Engineer: The target is a cupin domain-containing protein from Hyphomicrobiales: MTGASQTVITRAEERPREAWDDPAKGSVAWHTLFSADITPTDSLSAGIAILPPGGTNPPHRHAEAELYFILEGNGVLTVDGLESPVGKGAAIFIPGQAWHSLRNEGDAELRLFYVFPTGRFSDVIYEFSD

The starting antibody Fv, numbered sequentially along each chain, is: VH: EVQLQESGAELMKPGASVKISCKATGYDITDYKMEWIKQRPGHSLEWIGEIYVDSSIVYYNEKVKGKVTFTADASSNTAYMQLSSLTSEDSAVYYCARFDHLTGYWGQGTTLTVSS VL: DIELTQSPATLSVTPGDSVSLSCRASQSVNGWLHWYQQKSHESPRLLIKYAKVLDSGIPSRFSGSGSGTDFTLSINSVETEDFGVYFCQQDVRHPFTFGGGTKLDIK

The two are predicted to dock like this:
Amino acid sequence: MTGASQTVITRAEERPREAWDDPAKGSVAWHTLFSADITPTDSLSAGIAILPPGGTNPPHRHAEAELYFILEGNGVLTVDGLESPVGKGAAIFIPGQAWHSLRNEGDAELRLFYVFPTGRFSDVIYEFSD
Amino acid sequence: EVQLQESGAELMKPGASVKISCKATGYDITDYKMEWIKQRPGHSLEWIGEIYVDSSIVYYNEKVKGKVTFTADASSNTAYMQLSSLTSEDSAVYYCARFDHLTGYWGQGTTLTVSS
Amino acid sequence: DIELTQSPATLSVTPGDSVSLSCRASQSVNGWLHWYQQKSHESPRLLIKYAKVLDSGIPSRFSGSGSGTDFTLSINSVETEDFGVYFCQQDVRHPFTFGGGTKLDIK
Repeated sequence: MTGASQTVITRAEERPREAWDDPAKGSVAWHTLFSADITPTDSLSAGIAILPPGGTNPPHRHAEAELYFILEGNGVLTVDGLESPVGKGAAIFIPGQAWHSLRNEGDAELRLFYVFPTGRFSDVIYEFSD
Repeated sequence: EVQLQESGAELMKPGASVKISCKATGYDITDYKMEWIKQRPGHSLEWIGEIYVDSSIVYYNEKVKGKVTFTADASSNTAYMQLSSLTSEDSAVYYCARFDHLTGYWGQGTTLTVSS
Repeated sequence: DIELTQSPATLSVTPGDSVSLSCRASQSVNGWLHWYQQKSHESPRLLIKYAKVLDSGIPSRFSGSGSGTDFTLSINSVETEDFGVYFCQQDVRHPFTFGGGTKLDIK
């Protein structure tokens, strides 16, 4: 996709499901909604992330700040060691370079909208803890 | 109560086309995606693909590209799978299913036999 | 495509035995792994979802374990209604795939 940015209206169901190949990177799956390599958009990349029951997005960080908005379910967010329960309707700002993780201790899926301040998701360089 | 009722068994000749139906009761098919699964005798289950009825978005297994077409009719609450250019390799039981991870709902299966 | 390899292909047991069935994935499916039972001439039945969660109405003698690429379905004290074929399935990414199945036979 090249050229000027355009309005894009989409939903998770219109995107393939993605996940990390490495089991050490947790059990999060996602659908990329906006990323400049997929959509005629810029400045932001965003998607829907899903944690299965008992699943994790393990501790990681990246240079970019990130937003979460919890769409369904309940989880425990950890940011730089501080745990906070989060559930449907929670809006979360995660500072750049902050170590953060999310776990789903429930028996239903935890679903959230995430946003990065980069036009391409691939520009976000993940660092996972050892 | 959610139920998926498939059309009856089909005996077809090579080269023909067939359309299998899956009628849902107990819910509106525009609210959930529908999966289609193939099982040849003595073989495992094979995912054919899925349709998001509300948006008409389809995903096909690459192995069936050009063989299969999914459609749906919201007014009759029925999903359809059409298979074209039938060969003996298409002889199988075909299931429709709703993969709701709280519950799983499957049709009873449609047996397709393709013989000369 | 994510290949799911089930072993053994056939397992012959006497009612009352306890058994374990293996499913290995070619890539991580981490919690997006489900187990189905299929009896002769019937549709598949969901047993275990998300590797470890029993579906509603499934007897507690069934359990699931594992993560990453290696998963196990266990049946504690097999009953006669448990004979059939067991399939694992992943939905972490398209195309969704099933294992080849393990047939549980009476000895």

Analyst: Every structure and effect on binding here is a computational prediction, not a measurement.

Engineer: Is light R93F an improvement or a regression over the starting design?

Analyst: A predicted regression, so the start remains the parent sequence. In CDR-L3, the arginine forms a salt bridge with target D21 and a hydrogen bond to the backbone of target A19. Phenylalanine only rests against them, which apparently does not repay the lost polar bonds here.

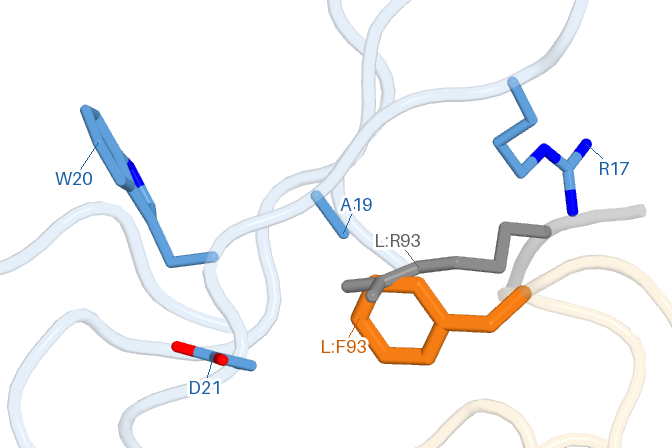
Light R93F, with the old side chain gray, the new one orange, and target R17, A19, W20 and D21 blue. Here and below, any dashes link polar atoms that lie close in one sampled model; the text follows the consensus of the predictions, so the two can differ.

Engineer: Does heavy Y59Q with light R93F retain, exceed or fall short of the parent's binding?

Analyst: It is predicted to retain it, and the parent stays. Heavy Q59, in CDR-H2, loses the tyrosine's hydrogen bonds to the backbone of target E13, E14 and R15, while light F93 touches target A19. New contacts may compensate: heavy S55 hydrogen-bonds to target E14, and light V92 meets target R17.

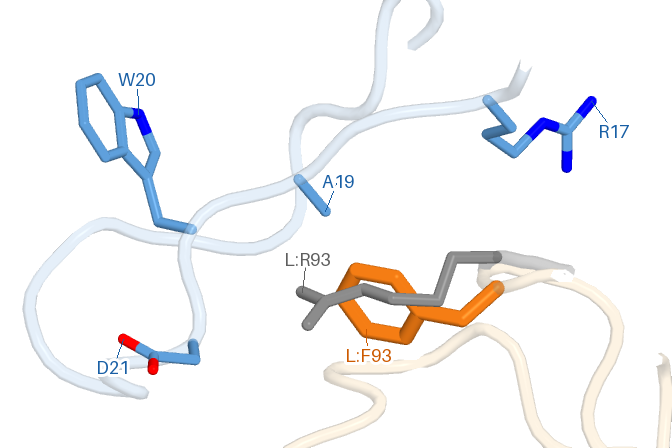
Light R93F beside target R17, A19, W20 and D21.

Engineer: What is the net effect of heavy I57V with light Y50M?

Analyst: A large predicted loss in binding. In the parent, heavy I57 touches target E14, while light Y50 in CDR-L2 lies against target P52 and P53 and hydrogen-bonds to target E109. The variant has no reliable placement. Methionine lacks both ring and hydroxyl, a plausible cause, though the substitutions are not separated.

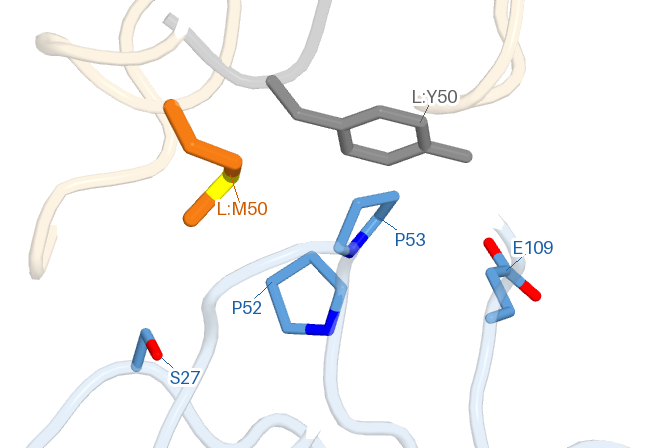
Light Y50M with target S27, P52, P53 and E109.

Engineer: Is the variant with heavy V58T and F99L plus light W32F and V92L a better binder?

Analyst: Yes, it is predicted to be better, and it becomes the parent sequence. In CDR-L1, light F32 keeps the tryptophan's hydrophobic contacts with target A29, I50 and P52, but gives up target R17, S27 and E109. Light L92 reaches target R17 and A19, which valine only grazes.

Light V53 also gains target D107, while light S28 loses target P23 and light N30 loses its hydrogen bonds to the target backbone. Neither heavy position makes steady contact before or after. The light chain may fit better, but no single substitution can take the credit.

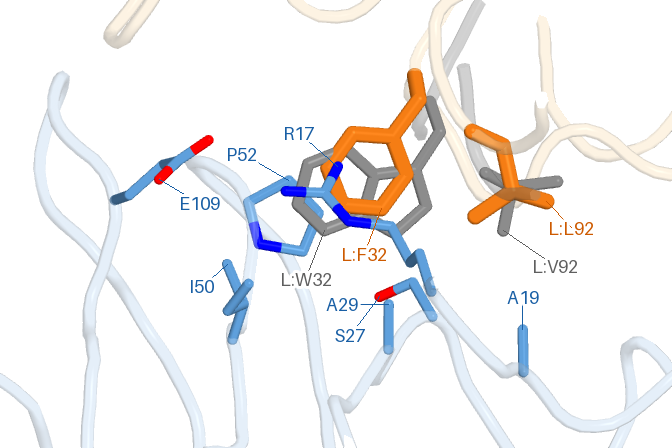
Light W32F and V92L among target R17, A19, A29, I50 and P52.

Engineer: If I introduce heavy Y52Q and light L92Y, does binding go down?

Analyst: Yes, predicted binding drops sharply. The parent sets heavy Y52 against target E13 and light L92 against target R17 and A19. No dependable complex emerges for the variant, so losing one ring or crowding the interface with the other is only a possible explanation.

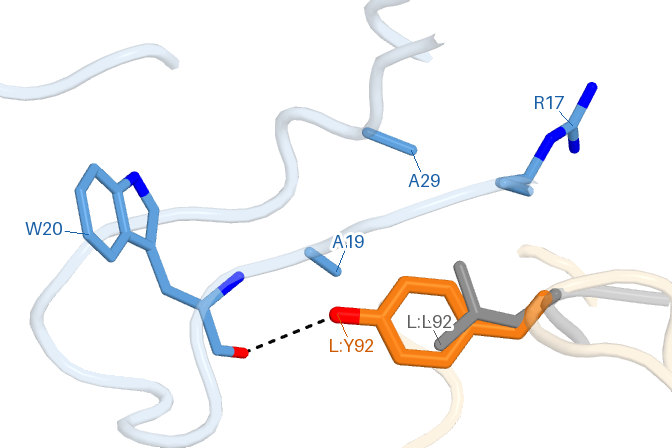
Light L92Y near target R17, A19, W20 and A29.

Engineer: Weaker or stronger: light N30Y with light L92E?

Analyst: Much weaker in the prediction, with no trustworthy binding geometry. Light N30 sits against target S27, where tyrosine may be too bulky. Glutamate at light 92 could in principle pair with target R17, but it also puts a charge where leucine offers nonpolar contact with target A19.

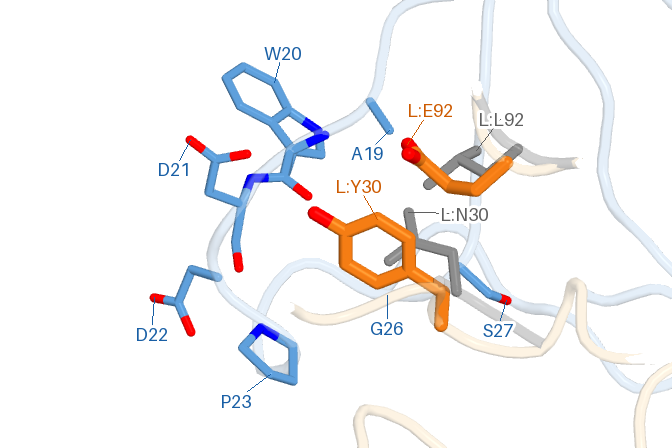
Light N30Y and L92E overlaid on the parent's pose, near target A19, D21, G26 and S27.

Engineer: Is heavy Y52F with light N30Y, F32L and R93S an improvement or a regression?

Analyst: A large predicted regression. All four positions touch the target in the parent: heavy Y52 at E13, light N30 at S27, light F32 at the hydrophobic patch, and light R93 through its D21 salt bridge. The variant's placement is too uncertain to show which change matters.

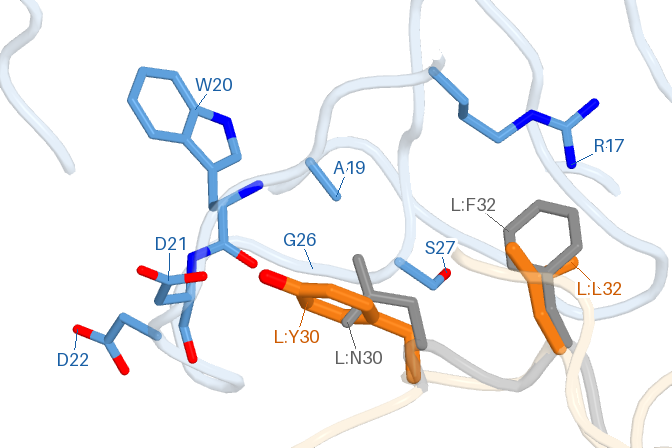
Light N30Y and F32L overlaid on the parent's pose, near target R17, A19, G26 and S27.

Engineer: Do heavy Y59S and H101Y with light F32A and Y50N retain, exceed or fall short of the parent's binding?

Analyst: They fall far short in the prediction, with no convincing complex. In the parent, heavy Y59 hydrogen-bonds to the backbone of target E14, and heavy H101 in CDR-H3 skims target E72, E109 and R111. Light F32 and Y50 both cover target P52. Shrinking three aromatic side chains probably removes much of the contact surface.

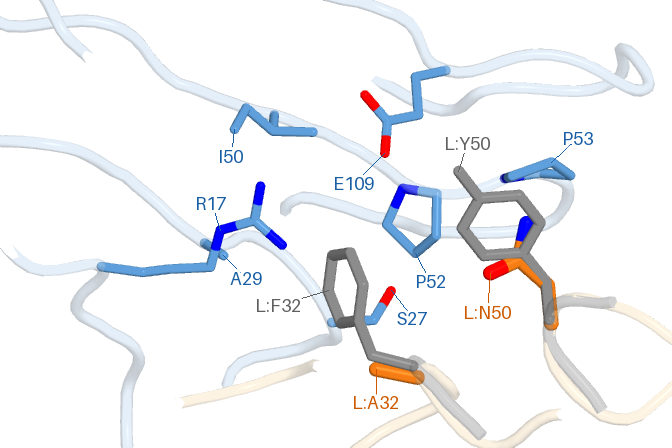
Light F32A and Y50N overlaid on the parent's pose, with target A29, I50, P52, P53 and E109.

Engineer: What is the net effect of heavy Y59R with light Y50F, D91Y and L92P?

Analyst: A large net loss in computed binding, and the variant cannot be placed reliably. Light F50 lacks the hydroxyl that bonds to target E109. Light D91 bonds to target R17 through its own backbone, which a neighboring proline might distort. Heavy Y59's hydrogen bond is also at risk, so the cause stays open.

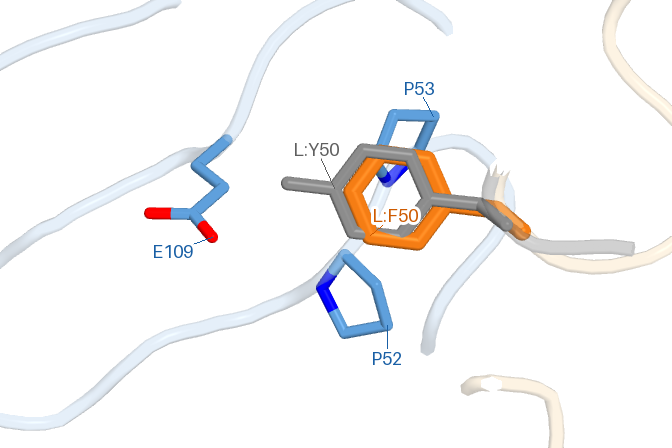
Light Y50F overlaid on the parent's pose, with target P52, P53 and E109.

Engineer: Does light R93F alone make a better binder of the current parent?

Analyst: Yes, it is predicted to, and it is carried forward. The salt bridge to target D21 gives way to ring contacts with target R17 and E18, and heavy H101 gains a hydrogen bond to target E72.

The same substitution hurts the starting design, so background matters. In this parent the arginine already lacks its bond to target A19, perhaps making it cheaper to replace.

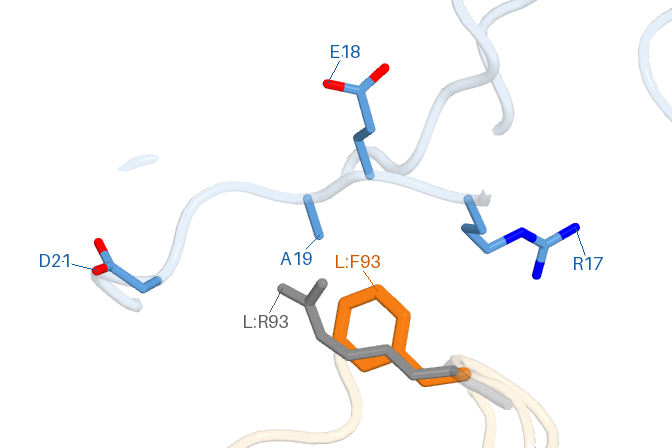
Light R93F with target R17, E18, A19 and D21.

Engineer: If I add heavy D54E and I57V, does binding go down?

Analyst: No, predicted binding goes up, giving a new parent sequence. Both sit in CDR-H2. Heavy E54 keeps the salt bridge to target R11, while heavy V57 stays on helical target E14 but loses isoleucine's contact with target R11. A longer acid near a smaller neighbor may ease the charge pairing, though the contacts alone do not explain the gain.

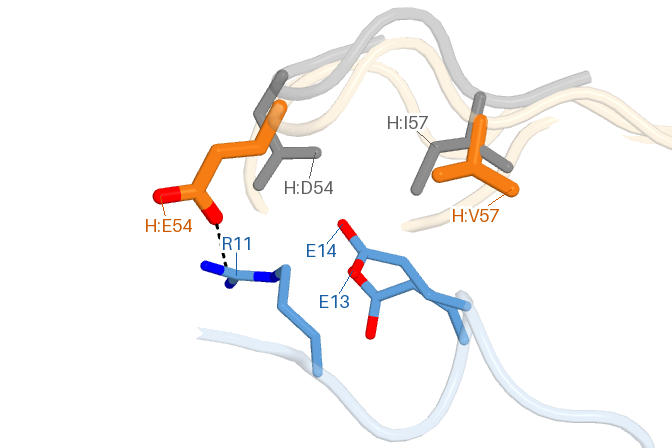
Heavy D54E and I57V with target R11, E13 and E14.

Engineer: Weaker or stronger: light N30Y with light L92Y?

Analyst: Far weaker, as modelled, and without a credible pose. Light N30 touches target S27 and light L92 touches target R17 in the parent. Both tyrosines appear in earlier losing variants, which suggests limited room, but neither is tested alone.

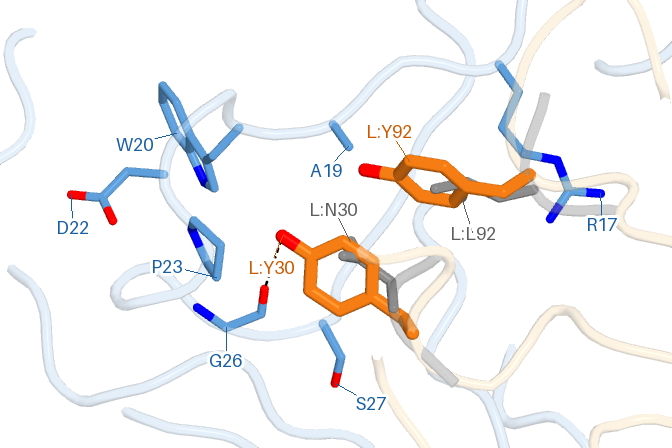
Light N30Y and L92Y near target R17, A19, G26 and S27.

Engineer: Is heavy L102Y with light F32E, Y50A and F93W an improvement or a regression?

Analyst: A large computed regression. Light E32 loses the hold on target A29, I50 and P52, light A50 keeps only target P53, and light W93 keeps target E18 and A19 but loses R17.

Heavy Y102 reaches target P52, P53 and E109, where leucine has no steady contact. Light K49 bonds to the backbone of target D107, and light N30 trades target S27 for W20. These additions apparently cannot offset losing two rings and bringing a charge to a hydrophobic patch.

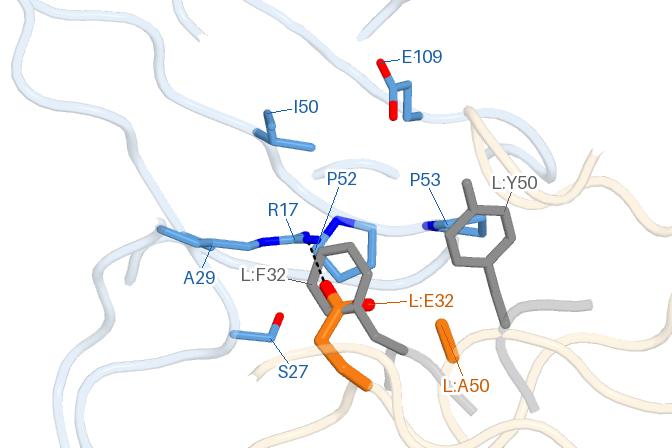
Light F32E and Y50A with target A29, I50, P52, P53 and E109.

Engineer: Does heavy Y59F with light V53M retain, exceed or fall short of the parent's binding?

Analyst: It is predicted to fall short. Without the hydroxyl, heavy F59 loses the hydrogen bond to the backbone of target E13. Light M53 touches target P53 and D107, as valine does. The lost bond may matter, but the earlier heavy Y59Q variant holds level without such bonds, so methionine or the changed background could be responsible.

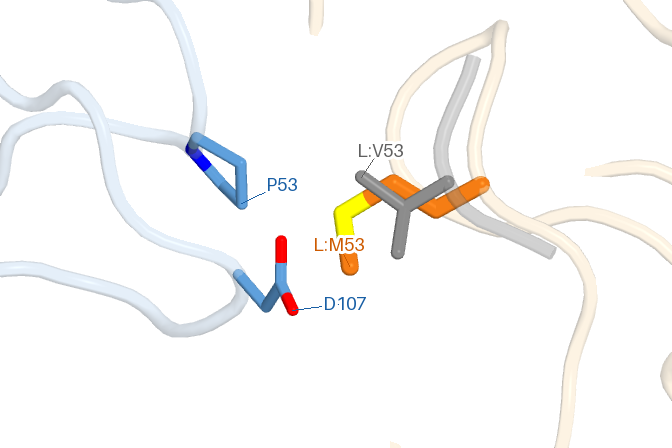
Light V53M beside target P53 and D107.

Engineer: What is the net effect of light Y50R with light F93W?

Analyst: A large loss in expected binding. Light 50 lets go of target P52, P53 and E109, and light 93 of target R17, E18 and A19. Heavy H101's bond to target E72 and light V53's contact with target D107 also vanish. Arginine might seem a natural partner for target E109, but no salt bridge appears.

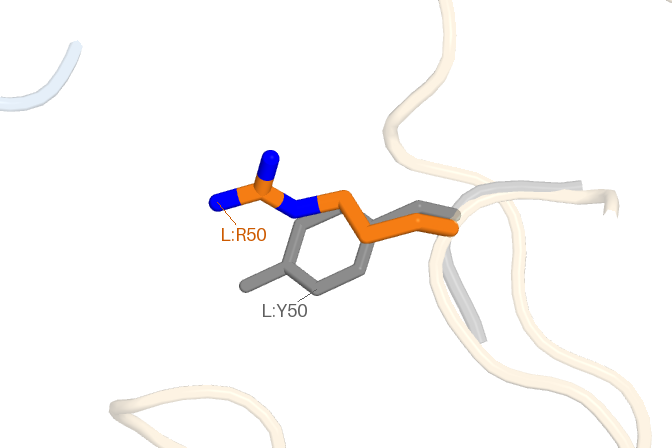
Light Y50R, with the parent overlaid on the variant's pose and no target residue near enough to draw.

Engineer: Is the light L92N variant a better binder than the parent?

Analyst: No, it is predicted to be far poorer. Leucine lies against target R17, whereas asparagine only brushes target R17, A19 and A29. Light F93 also loses target R17 and E18, and heavy H101 its bond to target E72. Asparagine is similar in size but polar, so leucine's nonpolar surface probably helps seat the wider interface.

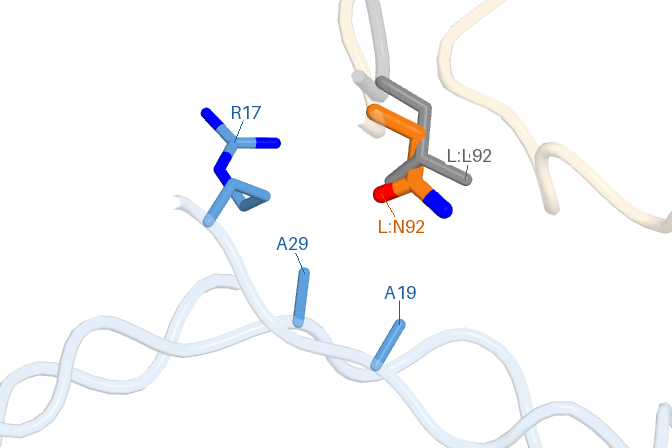
Light L92N with target R17, A19 and A29.

Engineer: Which design comes out best overall?

Analyst: The one carrying heavy D54E, I57V, V58T and F99L with light W32F, V92L and R93F. It is predicted to bind far better than the start, with a confidently modelled interface.

Its sequence is: VH: EVQLQESGAELMKPGASVKISCKATGYDITDYKMEWIKQRPGHSLEWIGEIYVESSVTYYNEKVKGKVTFTADASSNTAYMQLSSLTSEDSAVYYCARLDHLTGYWGQGTTLTVSS VL: DIELTQSPATLSVTPGDSVSLSCRASQSVNGFLHWYQQKSHESPRLLIKYAKVLDSGIPSRFSGSGSGTDFTLSINSVETEDFGVYFCQQDLFHPFTFGGGTKLDIK

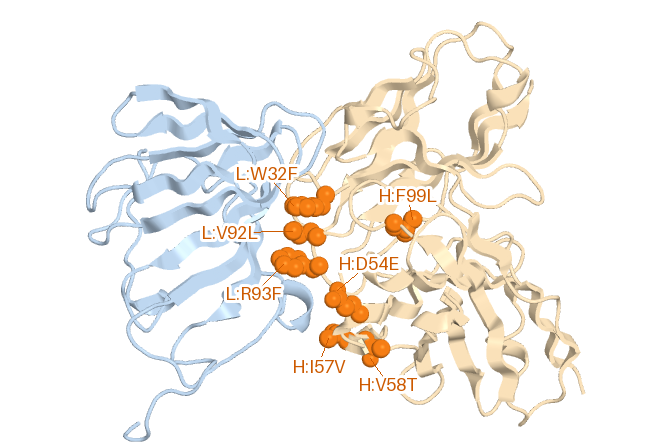
The whole final complex, with the target pale blue, the binder pale orange and side chains that differ from the start as orange spheres.

Engineer: What does this target want from a binder?

Analyst: The predictions favor aromatic rings around target P52: light F32 on the A29 and I50 patch, and light Y50 on the prolines, with its hydroxyl bonded to target E109. Along target R17 to A19, they favor leucine at light 92 and, in the improved background, phenylalanine at light 93.

On the heavy chain, the favored design has an acid at 54 for target R11, Y52 and a compact V57 against target E13 and E14, and hydrogen bonds from Y59 to the target backbone and H101 to target E72.

The clearest thing to avoid is asparagine at light 92. The predictions also disfavor tyrosine at light 30 or 92 and nonaromatic residues at light 32 or 50, though that evidence comes only from combined substitutions.